Engineer: The target is ribosome-binding factor A from Candidatus Peregrinibacteria: MASSKRPAMIGSVVREVVAPLLRECPRECDMVSLTEVEVSSDLSYATCFISALKVPDQAIVFLKSRLKDIHAHLAKALQIHRIPKVRFRIDPRTERGSRIEQLLQDS

The starting minibinder is: SEEESMLFILALAYIFQRVFPDEDDEEFDVFVELLAAARKAGNREEVIKAVERIVEKRGLSKKKLRKFRRVVRLLRKVLRELEQ

The two are predicted to dock like this:
Amino acid sequence: MASSKRPAMIGSVVREVVAPLLRECPRECDMVSLTEVEVSSDLSYATCFISALKVPDQAIVFLKSRLKDIHAHLAKALQIHRIPKVRFRIDPRTERGSRIEQLLQDS
Amino acid sequence: SEEESMLFILALAYIFQRVFPDEDDEEFDVFVELLAAARKAGNREEVIKAVERIVEKRGLSKKKLRKFRRVVRLLRKVLRELEQ
């Protein structure tokens, strides 16, 4: 049913809307990047993975506080009937994250 | 230290994402509180105690409490294994 291309195209727009907001993070949030956007196959969710060297916790809090603005910008940019719900997660694909993921699998 | 705090934060975040793949607002708010505790903790015992205290005293539903207790158990496991 869902085309594999449409979630990726929506993800590109989400990245374009979210990435500039990272520069608006408080100064203690500098060095934050948006590493990947995954859109679910049913288009219900857009998951934004955040990489931050110093304060990923503060970056997530800031981005959560901007969700209303993010969704408003997405509504304008995508011009589709239903936009995906944006959520934020810390990107696990660092060396440290891969080790944690392996430990969780062994449980 | 800052390096240890980052370890606690990353472990919590990764565990939370696994246990709560579609979190609601309350679950996310608890997670944020756990992250704040992890940033303040000076060592592994402190972060575990702080996280447990928050989870047990937050007044969560039985279902949510069970899931956050799993987060605490996994945090214990992960931090013990990363000691090396």
């Amino acid at each position: 049913m869902a085309s594999s291309k449409r979630p990726a195209m929506i993800g590109s727009v989400v990245r374009e809307v979210v990435a500039p907001l990272l520069r608006e993070c408080p100064r203690e949030c500098d060095m934050v990047s948006l590493t990947e956007v995954e859109v679910s196959s049913d288009l219900s969710y857009a998951t934004c993975f955040i990489s931050a060297l110093k304060v990923p916790d503060q970056a997530i809090v800031f981005l959560k506080s901007r969700l209303k603005d993010i969704h408003a910008h997405l509504a304008k940019a995508l011009q589709i009937h239903r936009i995906p719900k944006v959520r934020f997660r810390i990107d696990p694909r660092t060396e440290r994250g891969s080790r944690i993921e392996q430990l969780l699998q062994d449980s | 230290s800052e390096e240890e705090s980052m370890l606690f934060i990353l472990a919590l975040a990764y565990i939370f994402q696994r246990v709560f793949p579609d979190e609601d607002d309350e679950e996310f708010d608890v997670f944020v509180e756990l992250l704040a505790a992890a940033r303040k903790a000076g060592n592994r015992e402190e972060v575990i105690k702080a996280v447990e205290r928050i989870v047990e005293k937050r007044g969560l539903s039985k279902k949510k409490l069970r899931k956050f207790r799993r987060v605490v158990r996994l945090l214990r496991k992960v931090l013990r294994e990363l000691e090396q």

Analyst: All structures and binding effects here are computed predictions, untested by experiment.

Engineer: Suppose someone swaps L7P into the binder. Would that be an upgrade for binding?

Analyst: No, a predicted downgrade. Leu7, in the binder's first helix, rests against target Arg96, and with proline the complex has no reliable modeled arrangement. Proline lacks a backbone amide hydrogen, so it may disrupt the helix. The starting design remains the parent sequence.

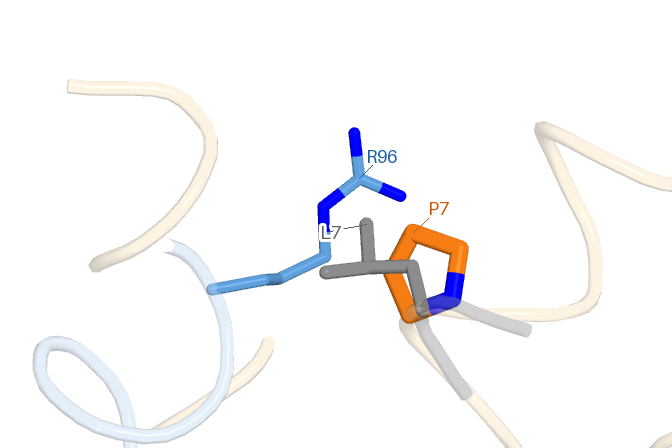
L7P is shown near target Arg96, with the old side chain gray, the new one orange and the target blue. Each close-up shows one of several predicted models, with close polar atoms joined by dashes; a bond that most other predictions lack is treated as absent in the text.

Engineer: What happens to binding when the binder carries M6K/I9M/Y14K?

Analyst: Predicted binding deteriorates. In the parent sequence, these first-helix residues meet target Lys54, Pro56, Asp57, Pro92, Ile100 and Glu101. The variant cannot be placed with confidence. Burying lysine could be costly, but no single mutation can be blamed.

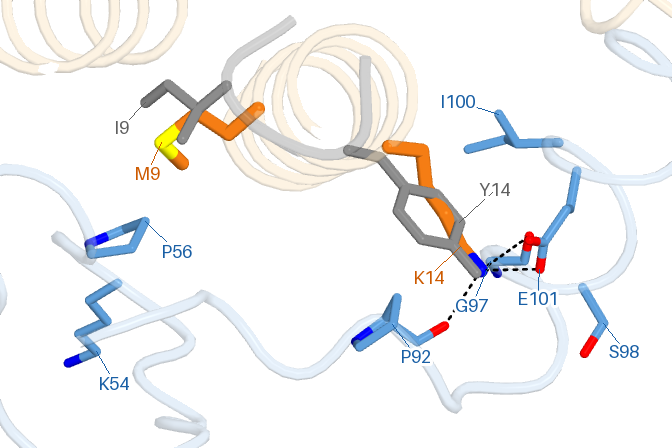
Y14K and I9M are shown with target Lys54, Pro56, Pro92, Ile100 and Glu101.

Engineer: What does Y14H do to the strength of the complex?

Analyst: Nothing notable in the prediction. Like tyrosine, histidine touches target Pro92 and Ile100 and hydrogen-bonds to Glu101, while also reaching Gly97. One polar ring seems to stand in for another, and the parent sequence stays.

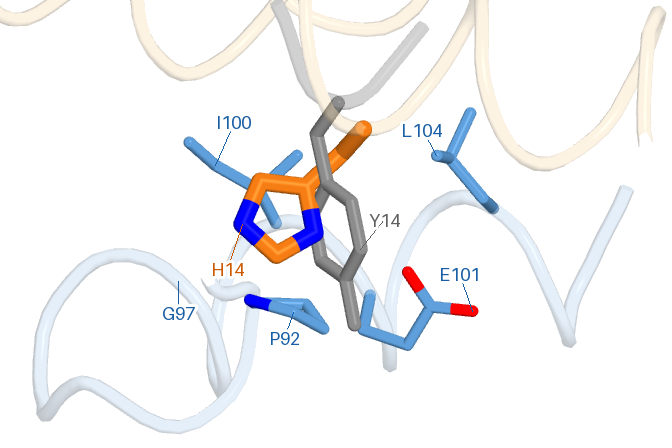
Y14H is shown among target Pro92, Gly97, Ile100 and Glu101.

Engineer: Would you expect D22N/E23N/R39Q to loosen the binder's hold?

Analyst: Yes, the modeled hold loosens. In the binder's loop, Asp22 forms a salt bridge with target Arg87, and Glu23 grazes target Arg89. Binder Arg39, in the second helix, pairs with target Asp57. Removing these complementary charges may be the cost, though the variant's placement is too uncertain to tell.

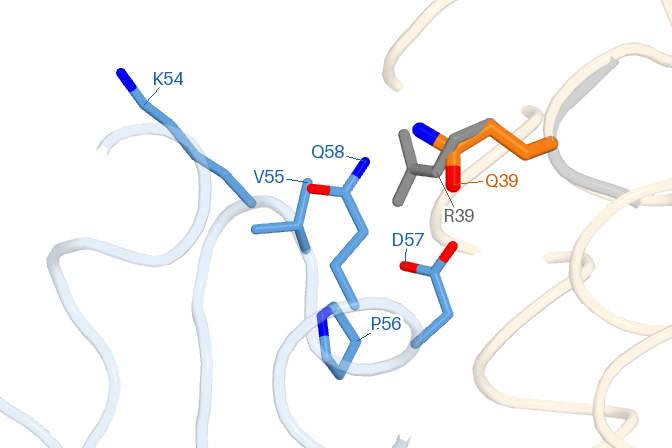
R39Q is overlaid on the parent's pose near target Lys54, Val55 and Asp57.

Engineer: Suppose Y14L goes in. Is that an upgrade?

Analyst: Yes, a predicted upgrade. Leucine gives up the hydrogen bond to target Glu101 and sits against Ile90, Gly97 and Ile100. This largely nonpolar patch seems to suit an aliphatic side chain better than a polar ring. Binder Glu23 also gains a salt bridge to target Lys64, while binder Asp22 loses its own to target Arg87. Y14L joins the parent sequence.

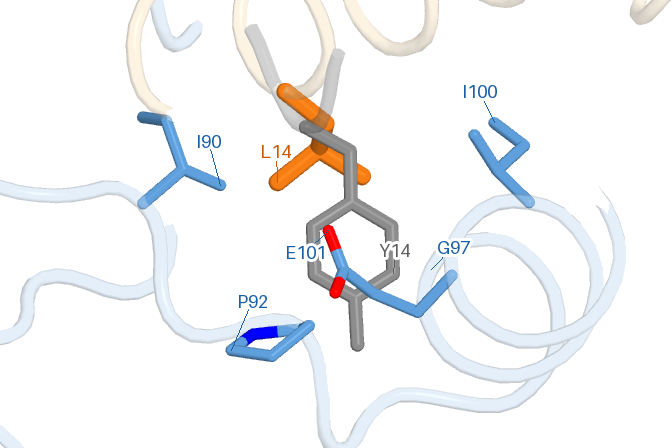
Y14L is shown with target Ile90, Gly97, Ile100 and Glu101.

Engineer: What happens to binding with E3R?

Analyst: It is expected to stay level. Binder Glu3, early in the first helix, forms a salt bridge with target Arg96, and arginine puts a like charge there instead. That pairing apparently matters little, perhaps because water screens it. The mutation is not kept.

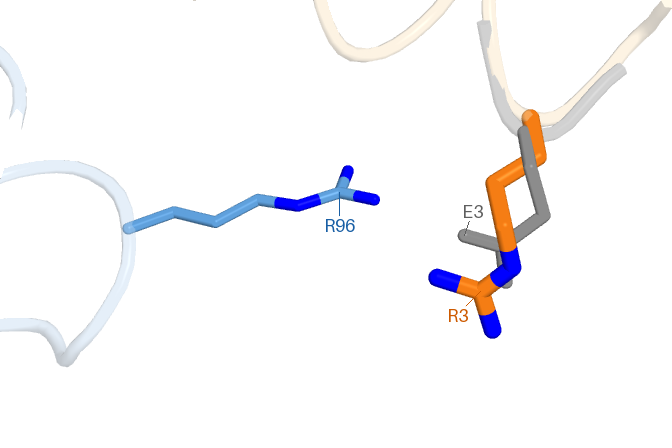
E3R is shown beside target Arg96.

Engineer: What does I15T do to the strength of the complex?

Analyst: It strengthens the modeled complex and enters the parent sequence. Both side chains touch target Leu104 from the first helix, so that contact doesn't explain the gain. The helix may settle differently: binder Met6 and Ala13 regain target Pro56 and Ile90, while some neighboring contacts disappear.

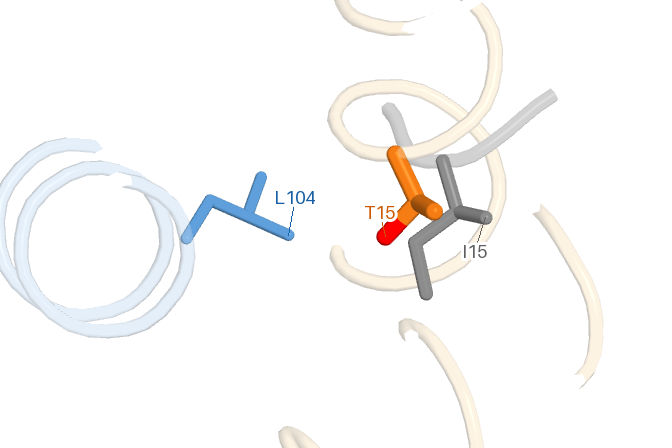
I15T is shown beside target Leu104.

Engineer: Would you expect L7S/K77R to loosen the hold?

Analyst: Yes, it is predicted to loosen. Serine hydrogen-bonds to target Arg96, which leucine only brushes in this parent sequence. In the fourth helix, binder Lys77 lies against target Ser107, whereas arginine merely skims that region. Binder Arg39 also loses its bond to the backbone of target Lys54. Either mutation could be responsible.

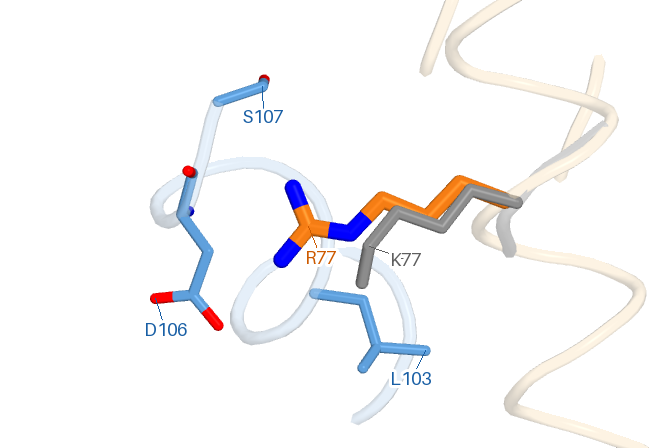
K77R is shown with target Leu103, Asp106 and Ser107.

Engineer: Suppose someone swaps in M6Q/R18H/R39H. Would that be an upgrade?

Analyst: Yes, a computed upgrade. Binder position 6 moves from target Pro56 to Lys54 and Val55, while position 18, also in the first helix, stays on target Leu104. Binder His39 hydrogen-bonds to target Asp57 and touches Gln58, replacing arginine's salt bridge and backbone bond. Binder Glu2 gains a salt bridge to target Lys54. A better fit around that target loop may explain the result, but the mutations share the credit, and all carry forward.

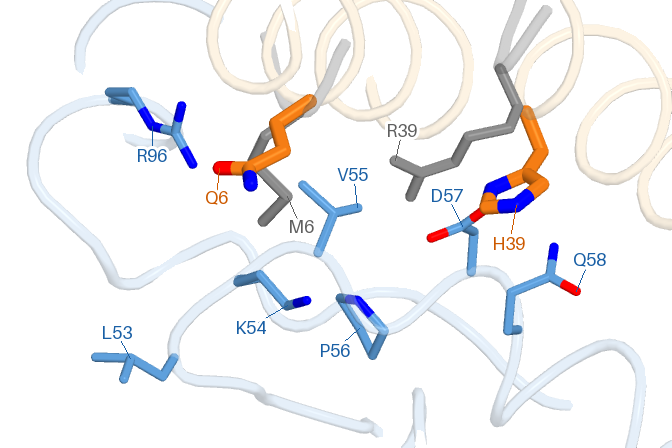
M6Q and R39H are shown with target Lys54, Val55, Pro56, Asp57 and Gln58.

Engineer: What happens when the binder carries T15S/Q17L/E23D?

Analyst: Predicted binding deteriorates sharply. Serine hardly reaches target Leu104. Leucine, in the first helix, still touches target Arg89 but cannot make glutamine's side-chain hydrogen bond to the backbone of target Ile90. The shorter aspartate loses the salt bridges that glutamate now makes with target Arg87 and Arg89. Any of these losses could contribute.

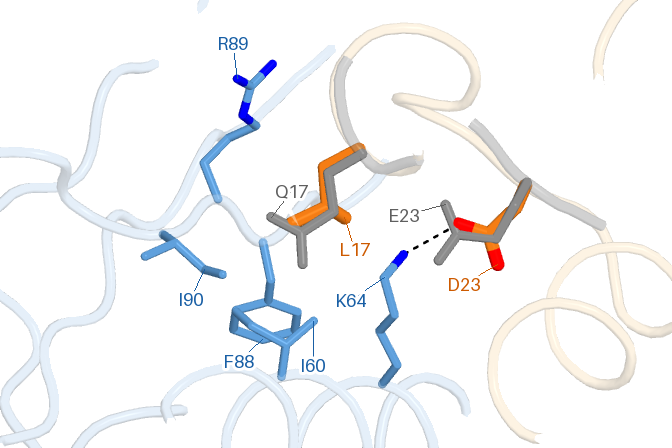
E23D and Q17L are shown near target Lys64, Arg89 and Ile90, with the parent overlaid on the variant's pose.

Engineer: What does L7K/F31I/L35H do to the strength of the complex?

Analyst: It greatly weakens the modeled complex. Binder position 7 loses its light touch on target Arg96, which may repel lysine. In the second helix, position 31 loses a faint contact with target Phe88, and position 35 trades packing against target Ile60 for a hydrogen bond to Asp57. This trial cannot separate their effects.

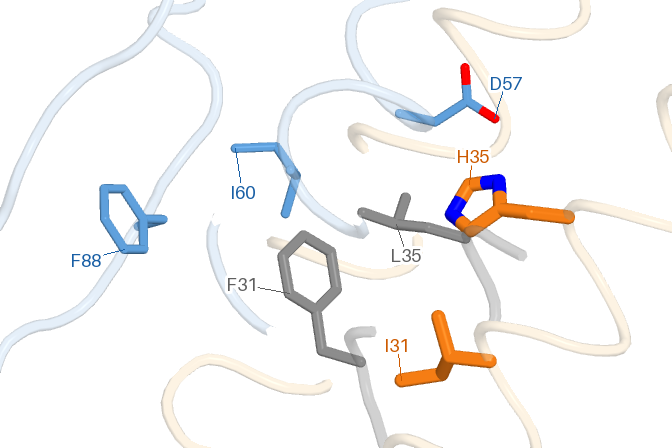
L35H and F31I are shown with target Asp57, Ile60 and Phe88.

Engineer: Would you expect A13G/E23P to loosen the hold?

Analyst: No, the predicted hold is about unchanged. Glycine in the first helix nearly loses target Ile90, but binder Leu14 and Gln17 pick it up. Proline keeps the loop's backbone hydrogen bond to target Arg87 without glutamate's salt bridges, suggesting those are dispensable here. The parent sequence stays.

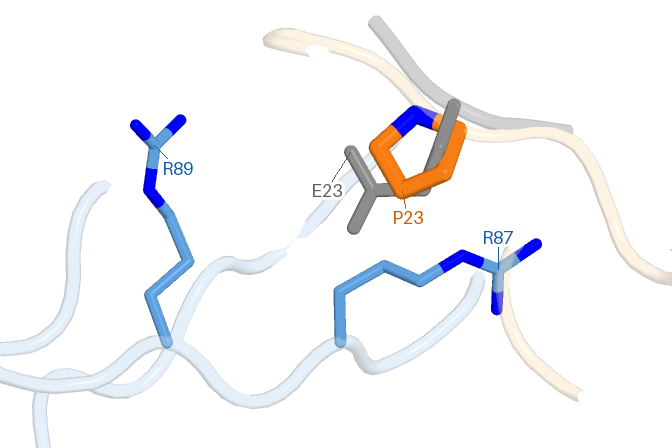
E23P is shown with target Arg87 and Arg89.

Engineer: Suppose E23L/V32L/K77R goes in. Is that an upgrade?

Analyst: No, a large predicted downgrade, with no dependable placement of the binder. In the parent sequence, Glu23 pairs with target arginines, Lys77 meets target Ser107, and Val32 in the second helix fits against target Val61 and Lys64. A bulkier leucine might crowd that last site, but the cause is unresolved.

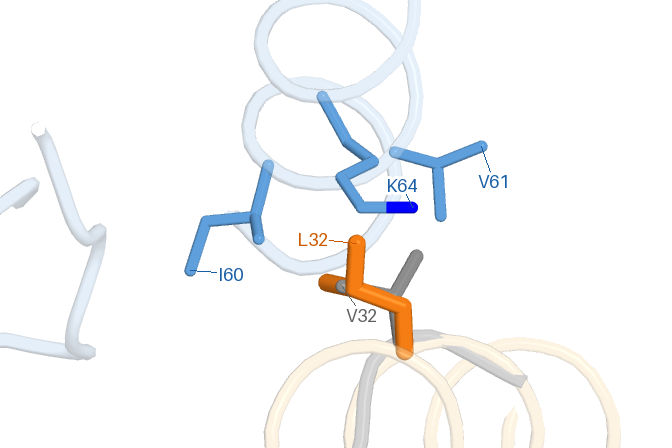
V32L is overlaid on the parent's pose near target Ile60, Val61 and Lys64.

Engineer: What happens to binding with I9A/L35S?

Analyst: It is expected to improve. Binder Ile9 lies against target Val55 and Asp57, whereas alanine only grazes Asp57. Serine replaces leucine's packing against target Asp57 and Ile60 with hydrogen bonds to Asp57 and Gln58. Less nonpolar bulk and a hydroxyl partner plausibly suit that charged aspartate. The mutations enter the parent sequence together.

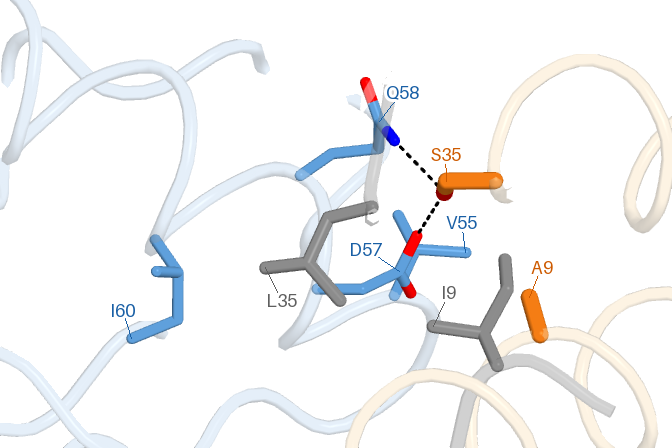
L35S and I9A are shown with target Val55, Asp57, Gln58 and Ile60.

Engineer: What does A9G/F31M do to the strength of the complex?

Analyst: It weakens it greatly in the prediction. Glycine grazes target Asp57 as alanine does, methionine loses phenylalanine's faint contacts with target Asp57 and Val61, and binder Ser35 loses its bond to target Gln58. These small changes hardly explain the drop. Glycine may destabilize the helix, or phenylalanine may support the binder's fold.

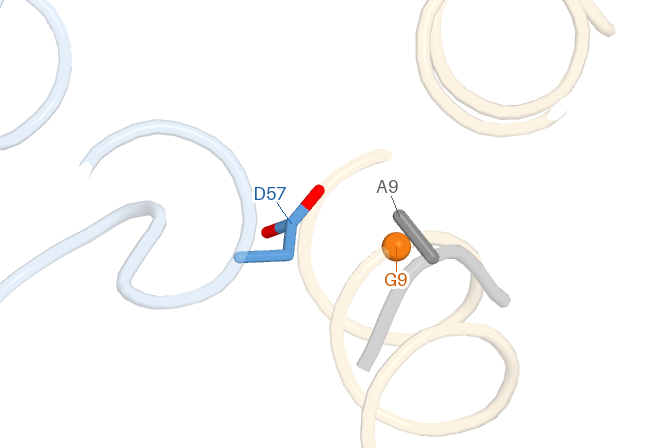
A9G is shown beside target Asp57.

Engineer: Would you expect D22W to loosen the hold?

Analyst: No, the computed hold is much the same. Aspartate hydrogen-bonds to target Tyr45 and now pairs with Lys85, while tryptophan lies against both and Arg87. Broad packing seems to offset the lost polar bonds. The parent sequence keeps Asp22.

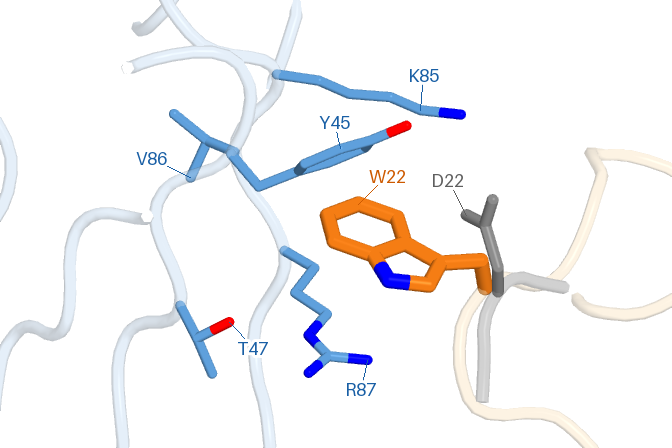
D22W is shown with target Tyr45, Lys85 and Arg87.

Engineer: Suppose someone swaps in Q17V. Would that be an upgrade?

Analyst: No, a large predicted downgrade. Binder Gln17 touches target Arg89 and Ile90 and makes hydrogen bonds to both, including one to the Ile90 backbone. Valine keeps only the packing against Arg89, and binder Asp22 loses its salt bridge to target Lys85. Glutamine's reach and amide probably anchor the binder to this strand, which also fits the trial containing Q17L.

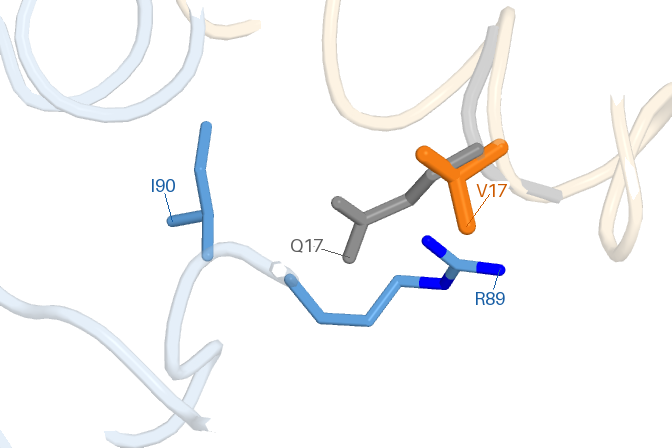
Q17V is shown with target Arg89 and Ile90.

Engineer: Which design comes out best?

Analyst: The one carrying M6Q/I9A/Y14L/I15T/R18H/L35S/R39H, predicted to bind far better than the start, with a confidently modeled interface: SEEESQLFALALALTFQHVFPDEDDEEFDVFVELSAAAHKAGNREEVIKAVERIVEKRGLSKKKLRKFRRVVRLLRKVLRELEQ

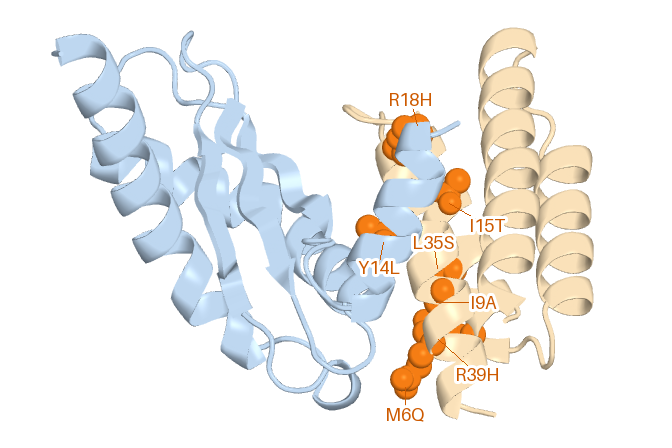
The final complex shows the target in pale blue and the binder in pale orange, with side chains that differ from the start as orange spheres.

Engineer: What does this target want from a binder?

Analyst: The predictions favor nonpolar packing flanked by well-placed hydrogen bonds. Binder Leu10 and Leu14 cover target Ile90 and Ile100, while binder Leu74, Val78 and Leu82 cover the target helix bearing Ile100, Leu103 and Leu104. Binder Phe28 and Val32 sit against target Val61. Single mutations support leucine at binder position 14, threonine at 15 and glutamine at 17.

Around target Lys54 to Gln58, the predictions favor small or polar side chains, namely binder Gln6, Ala9, Ser35 and His39, though that evidence comes from combined mutations. Binder positions 3 and 22 tolerate the single changes tried.

They argue against proline at binder position 7 and nonpolar replacements for Gln17. Less certainly, they also discourage glycine at 9, extra bulk at 32, replacing Phe31, and neutralizing positions 22, 23 and 39 together.